# Fitting a nanobody to a YlxR family protein

How does a binder grip a surface where greasy side chains sit among acidic ones? It has to cover the hydrocarbon while leaving each carboxylate either water or a hydrogen-bond partner. That is the problem at this helix-and-loop site on a YlxR family protein from a Clostridiaceae bacterium.

Target sequence: MCAGCRERFEKTSMIRVARSPEGSAMYDPTKRITGRGAYLCYNRKCIDIARKRRALERALKVNIPDSLWEELGRALEEHTADEVIGSDCRSNTK

Starting nanobody: QVQLVETGGGLVQPGGSLRLSCTASGFTISDNLMTWYRQAPGKQRELVAVITPTGRVANYTDSVRGRFTISRDNTKNMVYLQMNSLKPEDTAVYYCNVYGSNSWGQGTQVTVSS

Modelled complex:
């Protein structure tokens, strides 16, 4: 379920934020960090809503620094096109 | 009602070009990663290209990189796919979508044949 819009989607089709074993939140673009995760659509409005509602803080039960929210917004514009292509088009060959 | 309508497909010779258009209605595309997928007969639908919400960054599968260009016009609520140097293996129905959505339009047929 997306923490912003509350709609249900496949987890592989959403942004993942994970709680590390050390108890800090981090962007998990490869979805390989073990532990509790929260999910957002690849959508600027969902990121903004989740930030305003403190949705990741509730889901992960840790403080979410402003720098992480800013990282998610930048990733949407700078890195997610590469991340999406890497996960979808190469899954059958790797 | 949310809809995506793909147009611009057709029959072309190898080496030819086509420009696909996608018109979105019932929502605005400006907040979303937008994608093109294609499905050849008897195959699963596959991702072809992705573009970020502002259109600043795009990426492609290796099979089309350098030949296809995805673009968007958020003011017209449209997404495009410019396809150059077309090959027979590009023959498929092409679909645009919001990344992560399972709601598909009718698609547009592209056929590359000599």
């Amino acid at each position: 379920m997306c923490a912003g819009c509350r709609e249900r989607f496949e987890k592989t089709s959403m942004i993942r934020v994970a709680r590390s074993p050390e108890g800090s939140a981090m962007y998990d673009p490869t979805k390989r960090i073990t532990g509790r995760g929260a999910y957002l659509c690849y959508n600027r409005k969902c990121i903004d809503i989740a930030r305003k509602r403190r949705a990741l803080e509730r889901a992960l039960k840790v403080n979410i620094p402003d720098s992480l929210w800013e990282e998610l917004g930048r990733a949407l514009e700078e890195h997610t096109a590469d991340e999406v292509i890497g996960s979808d088009c190469r899954s059958n060959t790797k | 009602q949310v809809q995506l309508v793909e147009t611009g497909g057709g029959l072309v010779q190898p080496g030819g070009s086509l420009r696909l258009s996608c018109t979105a209605s019932g929502f605005t595309i400006s907040d979303n990663l937008m994608t093109w997928y294609r499905q050849a007969p008897g195959k699963q639908r596959e991702l072809v290209a992705v573009i970020t919400p502002t259109g600043r960054v795009a990426n492609y599968t290796d099979s089309v990189r350098g030949r296809f260009t995805i673009s968007r016009d958020n003011t017209k609520n449209m997404v495009y796919l410019q396809m150059n140097s077309l090959k027979p293996e590009d023959t498929a129905v092409y679909y645009c979508n919001v990344y992560g959505s399972n709601s598909w339009g009718q698609g547009t047929q592209v056929t590359v044949s000599s």

All structures and outcomes here are computed predictions about the interface, not measurements. Mutations are always in the binder, and numbering runs sequentially along each chain rather than following an antibody scheme.

## Around the target's Tyr42 loop

Is p.Val57Arg/p.Tyr99Trp an improvement over the starting design? Val57 in CDR2 grazes target Glu77, Glu78 and Ala81, while Tyr99 in CDR3 rests against target Ser13, Tyr42 and Val84.

No, it is a predicted step backward. The mutant has no reliable modelled placement, so the cause is uncertain, though tryptophan may be too bulky here.

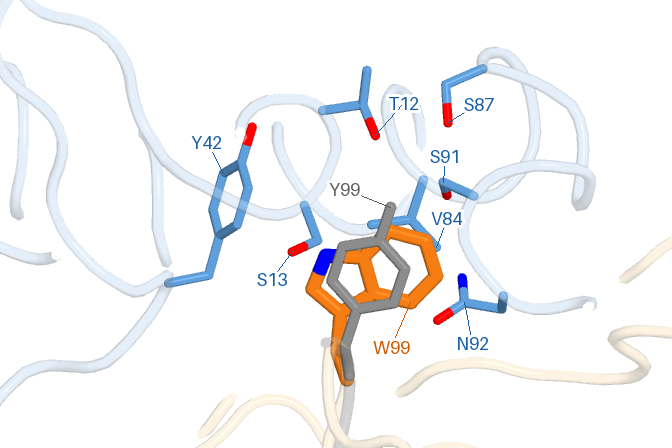
The p.Tyr99Trp site near target Ser13, Tyr42 and Val84, with the old side chain gray, the new one orange and target residues blue. The close-ups each come from a single predicted structure, whose polar contacts are dashed; some don't hold up in repeat predictions, and the text doesn't count them.

Is p.Leu33Tyr/p.Tyr99Lys expected to harm binding? Leu33 in CDR1 lies against target Tyr42 and Leu76, and binder Tyr99 shares the Tyr42 contact.

Yes, it is predicted to be very harmful. No convincing complex emerges. Burying lysine's charge or crowding position 33 could each be responsible.

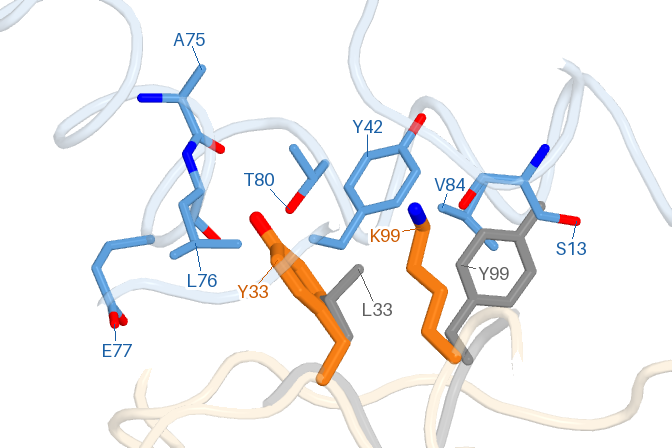
The p.Leu33Tyr/p.Tyr99Lys mutant laid onto the earlier pose, near target Tyr42, Leu76 and Val84.

After p.Asn32Ser/p.Tyr99Phe, is the nanobody predicted to bind more or less avidly? Asn32 in CDR1 hydrogen-bonds to target Asn43, and Tyr99 covers target Ser13, Tyr42 and Val84.

Far more avidly, the prediction suggests, and this becomes the best design so far. Ser32 and Phe99 keep those contacts, and binder Asp31 gains packing against target Arg44. Shedding tyrosine's hydroxyl may make the ring cheaper to bury, but neither mutation can be credited alone.

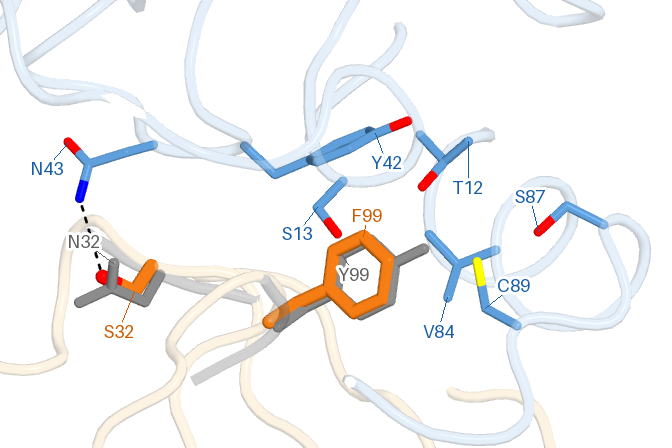
The p.Asn32Ser/p.Tyr99Phe sites with target Ser13, Tyr42, Asn43 and Val84.

## The target's acidic helix and neighbouring loops

Does p.Thr52Ile/p.Thr54Ile improve on the best design so far? Both CDR2 threonines hydrogen-bond to target Glu77 and press against it.

No, it is a large predicted setback. The binding geometry is uncertain, but isoleucine has no hydroxyl, so the target's carboxylate plausibly loses its partners.

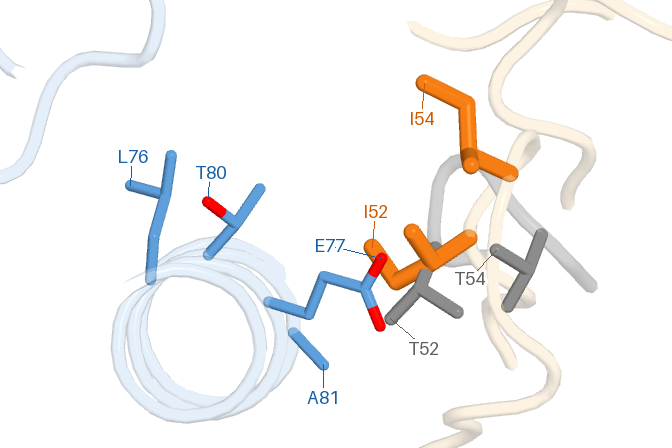
The p.Thr52Ile/p.Thr54Ile sites with target Leu76, Glu77 and Thr80.

Is p.Ala58Pro/p.Phe99His likely to hurt? Ala58 in CDR2 brushes target Ala81, while Phe99 sits against target Ser13, Tyr42 and Val84.

Yes, predicted binding suffers greatly, with no dependable arrangement to inspect. Histidine may be too polar for this patch, and proline may distort the CDR2 backbone.

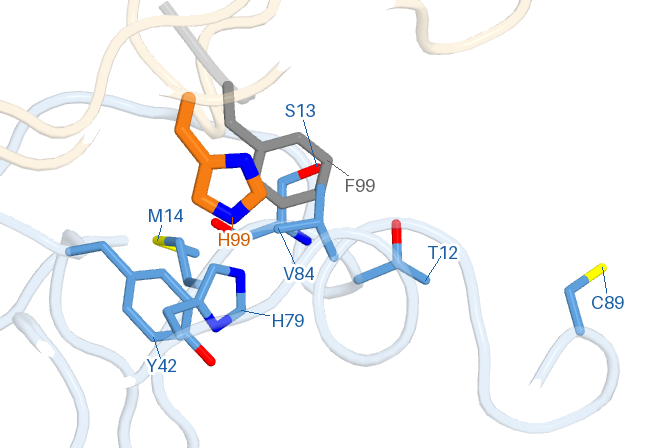
The p.Phe99His site with target Ser13, Tyr42 and Val84.

Does p.Leu33Ile/p.Gly100Lys strengthen or weaken modelled binding? Leu33 now contacts target Tyr42 and Thr80, with a backbone-to-backbone hydrogen bond to Tyr42. Gly100 in CDR3 skims target Phe9 and Ser13.

Predicted binding is far weaker. The binder shifts, leaving Ile33 only glancing contact with target Thr80 and Val84, and Lys100 no steady partner. Binder Asp31 loses target Arg44 and Lys45, and new contacts by binder Leu47, Val50 and Val57 do not compensate. Isoleucine branches close to the backbone, which may unseat CDR1.

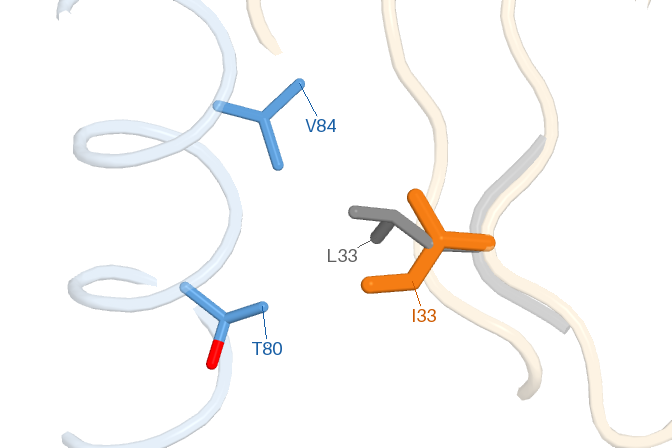
The p.Leu33Ile site with target Thr80 and Val84, the old binder laid onto the new pose.

Is p.Ser30Lys/p.Thr54Glu an improvement? Ser30 in CDR1 has no lasting target contact, while Thr54 makes side-chain and backbone hydrogen bonds with target Glu77.

Yes, it is a predicted improvement, and both mutations carry forward. Lys30 has no steady partner either. Glu54 keeps the backbone bond and packing, although it brings a like charge close to target Glu77. Binder Gly55 and Arg56 gain backbone hydrogen bonds to that glutamate, while binder Pro53 stops touching it. The new bonds may offset the repulsion, or lysine may complement the acidic site from a distance.

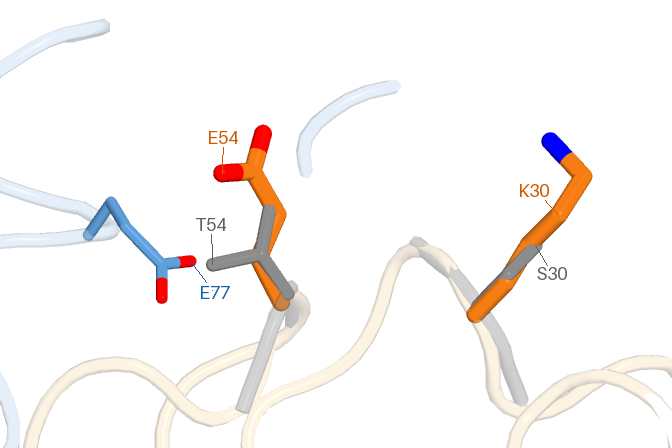
The p.Ser30Lys/p.Thr54Glu sites with target Glu77.

Is p.Ala58Glu/p.Gly100His likely to be harmful? Ala58 lightly touches target Ala81 and Asp82, as Gly100 does target Phe9 and Ser13.

Yes, the predicted harm is large, and the binder cannot be placed with confidence. Glutamate may repel target Asp82, and histidine may not fit where glycine does.

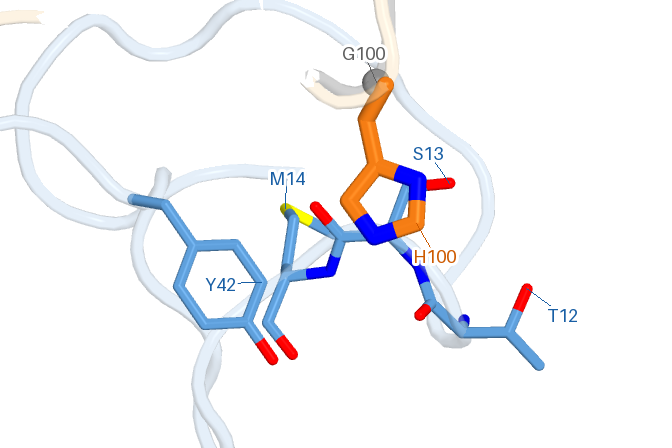
The p.Gly100His site laid onto the earlier pose, near target Ser13 and Tyr42.

After p.Thr52Glu/p.Arg56Tyr, is binding expected to be tighter or looser? Both original CDR2 residues hydrogen-bond to target Glu77, and Arg56 also forms a salt bridge with it.

Much looser, by prediction. No trustworthy contacts are available, but adding an acid while removing a positive charge probably sets CDR2 against that glutamate.

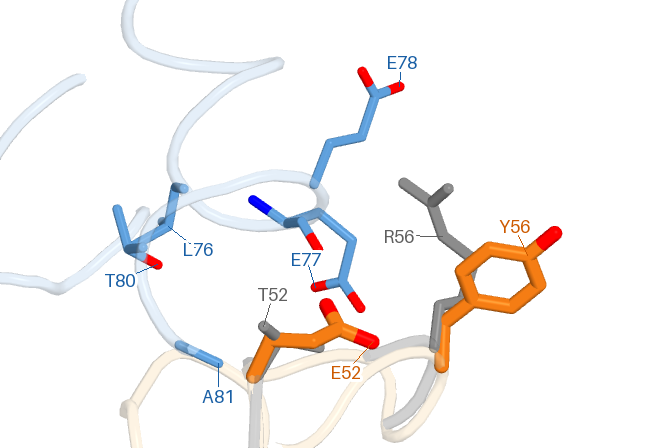
The p.Thr52Glu/p.Arg56Tyr mutant laid onto the earlier pose, near target Glu77 and Glu78.

Does p.Asn59Asp/p.Gly100Phe beat the best design so far? Asn59 in CDR2 nestles against target Ala81, Asp82 and Ile85 and hydrogen-bonds to Asp82. Gly100 just reaches target Phe9 and Ser13.

No, it is predicted to fall far behind, without a well-defined complex. Aspartate replaces a hydrogen-bond donor with a charge likely to repel target Asp82, and phenylalanine may crowd the CDR3 edge.

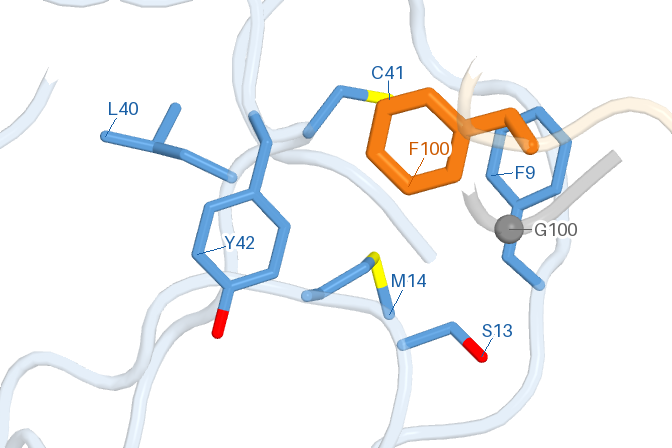
The p.Gly100Phe site laid onto the earlier pose, near target Phe9, Ser13 and Tyr42.

Is p.Pro53Glu/p.Gly55Tyr expected to damage binding? In CDR2, Pro53 leans on target Leu76 and Gly55 makes a backbone hydrogen bond to target Glu77.

Yes, severe damage is predicted. The docking is unresolved, but proline and glycine often shape turns, so replacing them may deform this loop.

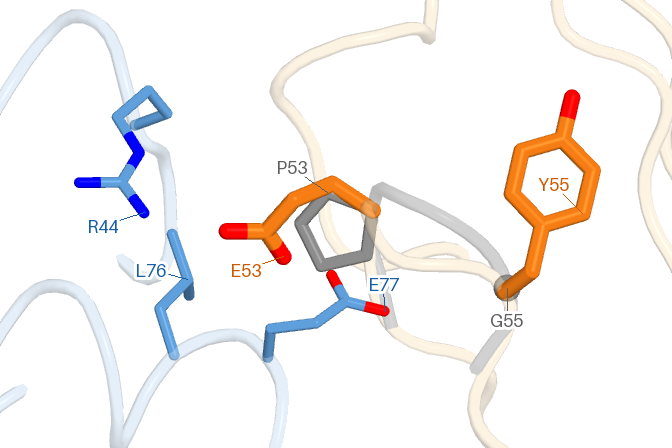
The p.Pro53Glu/p.Gly55Tyr mutant laid onto the earlier pose, near target Arg44, Leu76 and Glu77.

After p.Glu54Thr/p.Phe99Val, is the nanobody predicted to bind more or less avidly? Glu54 holds target Glu77 through a backbone bond, with their charges close together. Phe99 contacts target Ser13, Tyr42 and Val84.

More avidly, according to the prediction, making this the best design so far. Thr54 regains its side-chain hydrogen bond, and Val99 keeps the ring's partners. Binder Leu33, Val50 and Pro53 gain packing against target Leu76, Val84 and Glu77, respectively. Binder Ser32 loses its bond to target Asn43, and binder Gly55 and Arg56 lose their backbone bonds to the glutamate. Relieved repulsion, a snugger fit at position 99, or both may explain the gain.

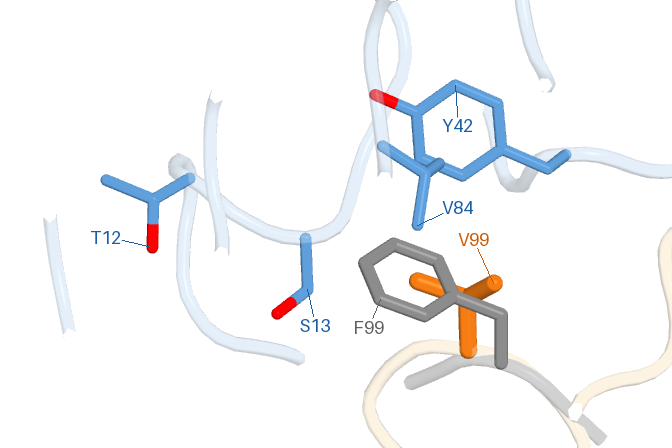
The p.Phe99Val site with target Ser13, Tyr42 and Val84.

## Where CDR1 and CDR2 meet the target

Is p.Lys30Ser/p.Leu33Tyr an improvement? Lys30 has no persistent contact. Leu33 fits among target Tyr42, Leu76 and Thr80, with its backbone bonded to Tyr42.

No, it is a large predicted step backward, with no credible placement. Earlier designs accommodate Ser30, so tyrosine's bulk is the likelier cause.

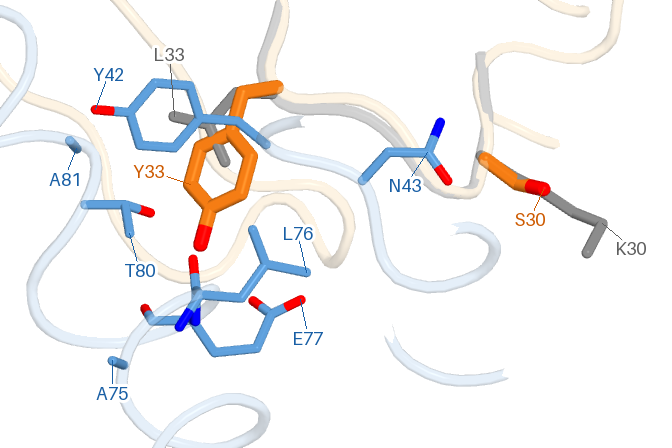
The p.Lys30Ser/p.Leu33Tyr mutant laid onto the earlier pose, near target Tyr42, Leu76 and Thr80.

Is p.Asp31Trp/p.Thr52Ser expected to harm binding? Asp31 in CDR1 bonds backbone to backbone with target Arg44 and lies against target Lys45. Thr52 touches and hydrogen-bonds to target Glu77.

Yes, a heavy loss is predicted, and the new contacts are unclear. Tryptophan removes an acid beside basic target residues, while serine keeps a hydroxyl but lacks a methyl that may aid packing.

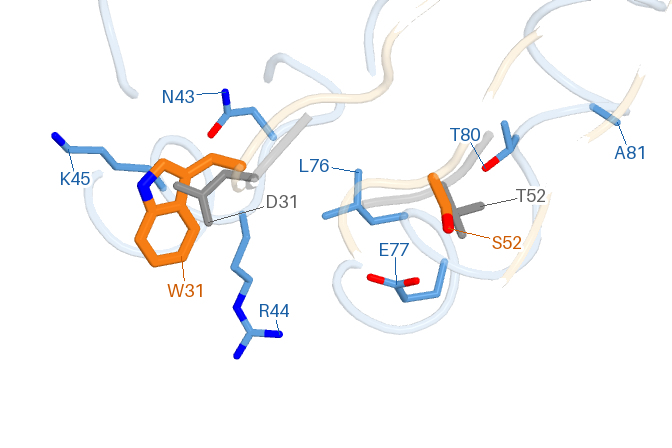
The p.Asp31Trp/p.Thr52Ser sites with target Arg44, Lys45 and Glu77.

Does p.Leu33Met/p.Asn59Lys tighten or loosen modelled binding? Leu33 spans target Tyr42, Leu76 and Thr80. Asn59 contacts target Ala81 and Ile85 and hydrogen-bonds to target Asp82.

Predicted binding is far looser. The binder shifts, and Met33 meets target Thr80, Ala81 and Val84. Lys59 forms salt bridges with target Glu78 and Asp82. Binder Arg56 does so with target Glu70 and Glu77, but also nears the like-charged target Arg74. Meanwhile, binder Asp31 loses target Arg44 and Lys45, and binder Pro53 loses target Leu76. The new salt bridges apparently cannot replace the original fit.

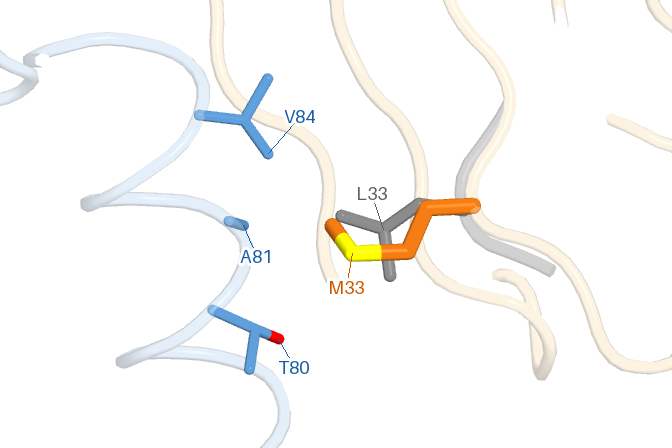
The p.Leu33Met site with target Thr80, Ala81 and Val84, the old binder laid onto the new pose.

Does p.Asp31Asn/p.Thr52His improve on the best design so far? Asp31 engages target Arg44 and Lys45, and Thr52 holds target Glu77.

No, it is predicted to be far worse, and no clear binding mode appears. Asparagine may forfeit a charge attraction, and histidine may be too large for threonine's place.

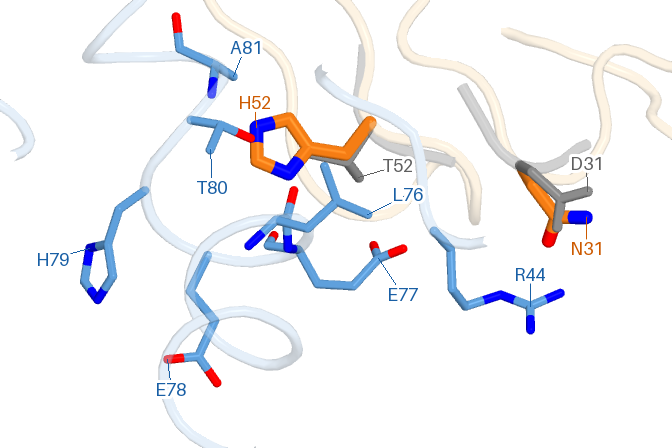
The p.Asp31Asn/p.Thr52His mutant laid onto the earlier pose, near target Arg44 and Glu77.

## The whole interface

The best design overall carries p.Ser30Lys/p.Asn32Ser/p.Tyr99Val. Its interface is confidently modelled, and it is predicted to bind far better than the start.

Final nanobody: QVQLVETGGGLVQPGGSLRLSCTASGFTIKDSLMTWYRQAPGKQRELVAVITPTGRVANYTDSVRGRFTISRDNTKNMVYLQMNSLKPEDTAVYYCNVVGSNSWGQGTQVTVSS

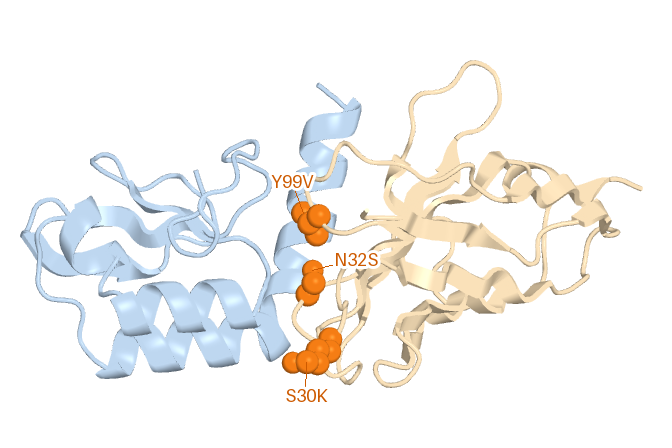
The final complex, with the target pale blue, the binder pale orange and side chains that differ from the start as orange spheres.

What does this target want? Because the mutations come in pairs, single-position preferences are inferences. The predictions favor leucine at binder position 33, against target Tyr42, Leu76 and Thr80, and a nonpolar valine or phenylalanine at 99, against target Ser13, Tyr42 and Val84. Binder Pro53 covers target Leu76, while binder Leu47 and Val50, never varied, cover target Val84 and Ile85.

Among the polar contacts, they favor binder Asp31 beside target Arg44 and Lys45, the hydroxyls of Thr52 and Thr54 at target Glu77, and the amide of Asn59 at target Asp82. Position 54 also tolerates glutamate, whereas every mutant altering Thr52 fares far worse.

The predictions argue against reshaping Leu33 or the Pro53 and Gly55 turn, enlarging Gly100, placing acids at 52, 58 or 59, and putting tryptophan, lysine or histidine at 99. They favor a binder that holds the acidic helix while keeping CDR1 seated against the target from Tyr42 to Lys45.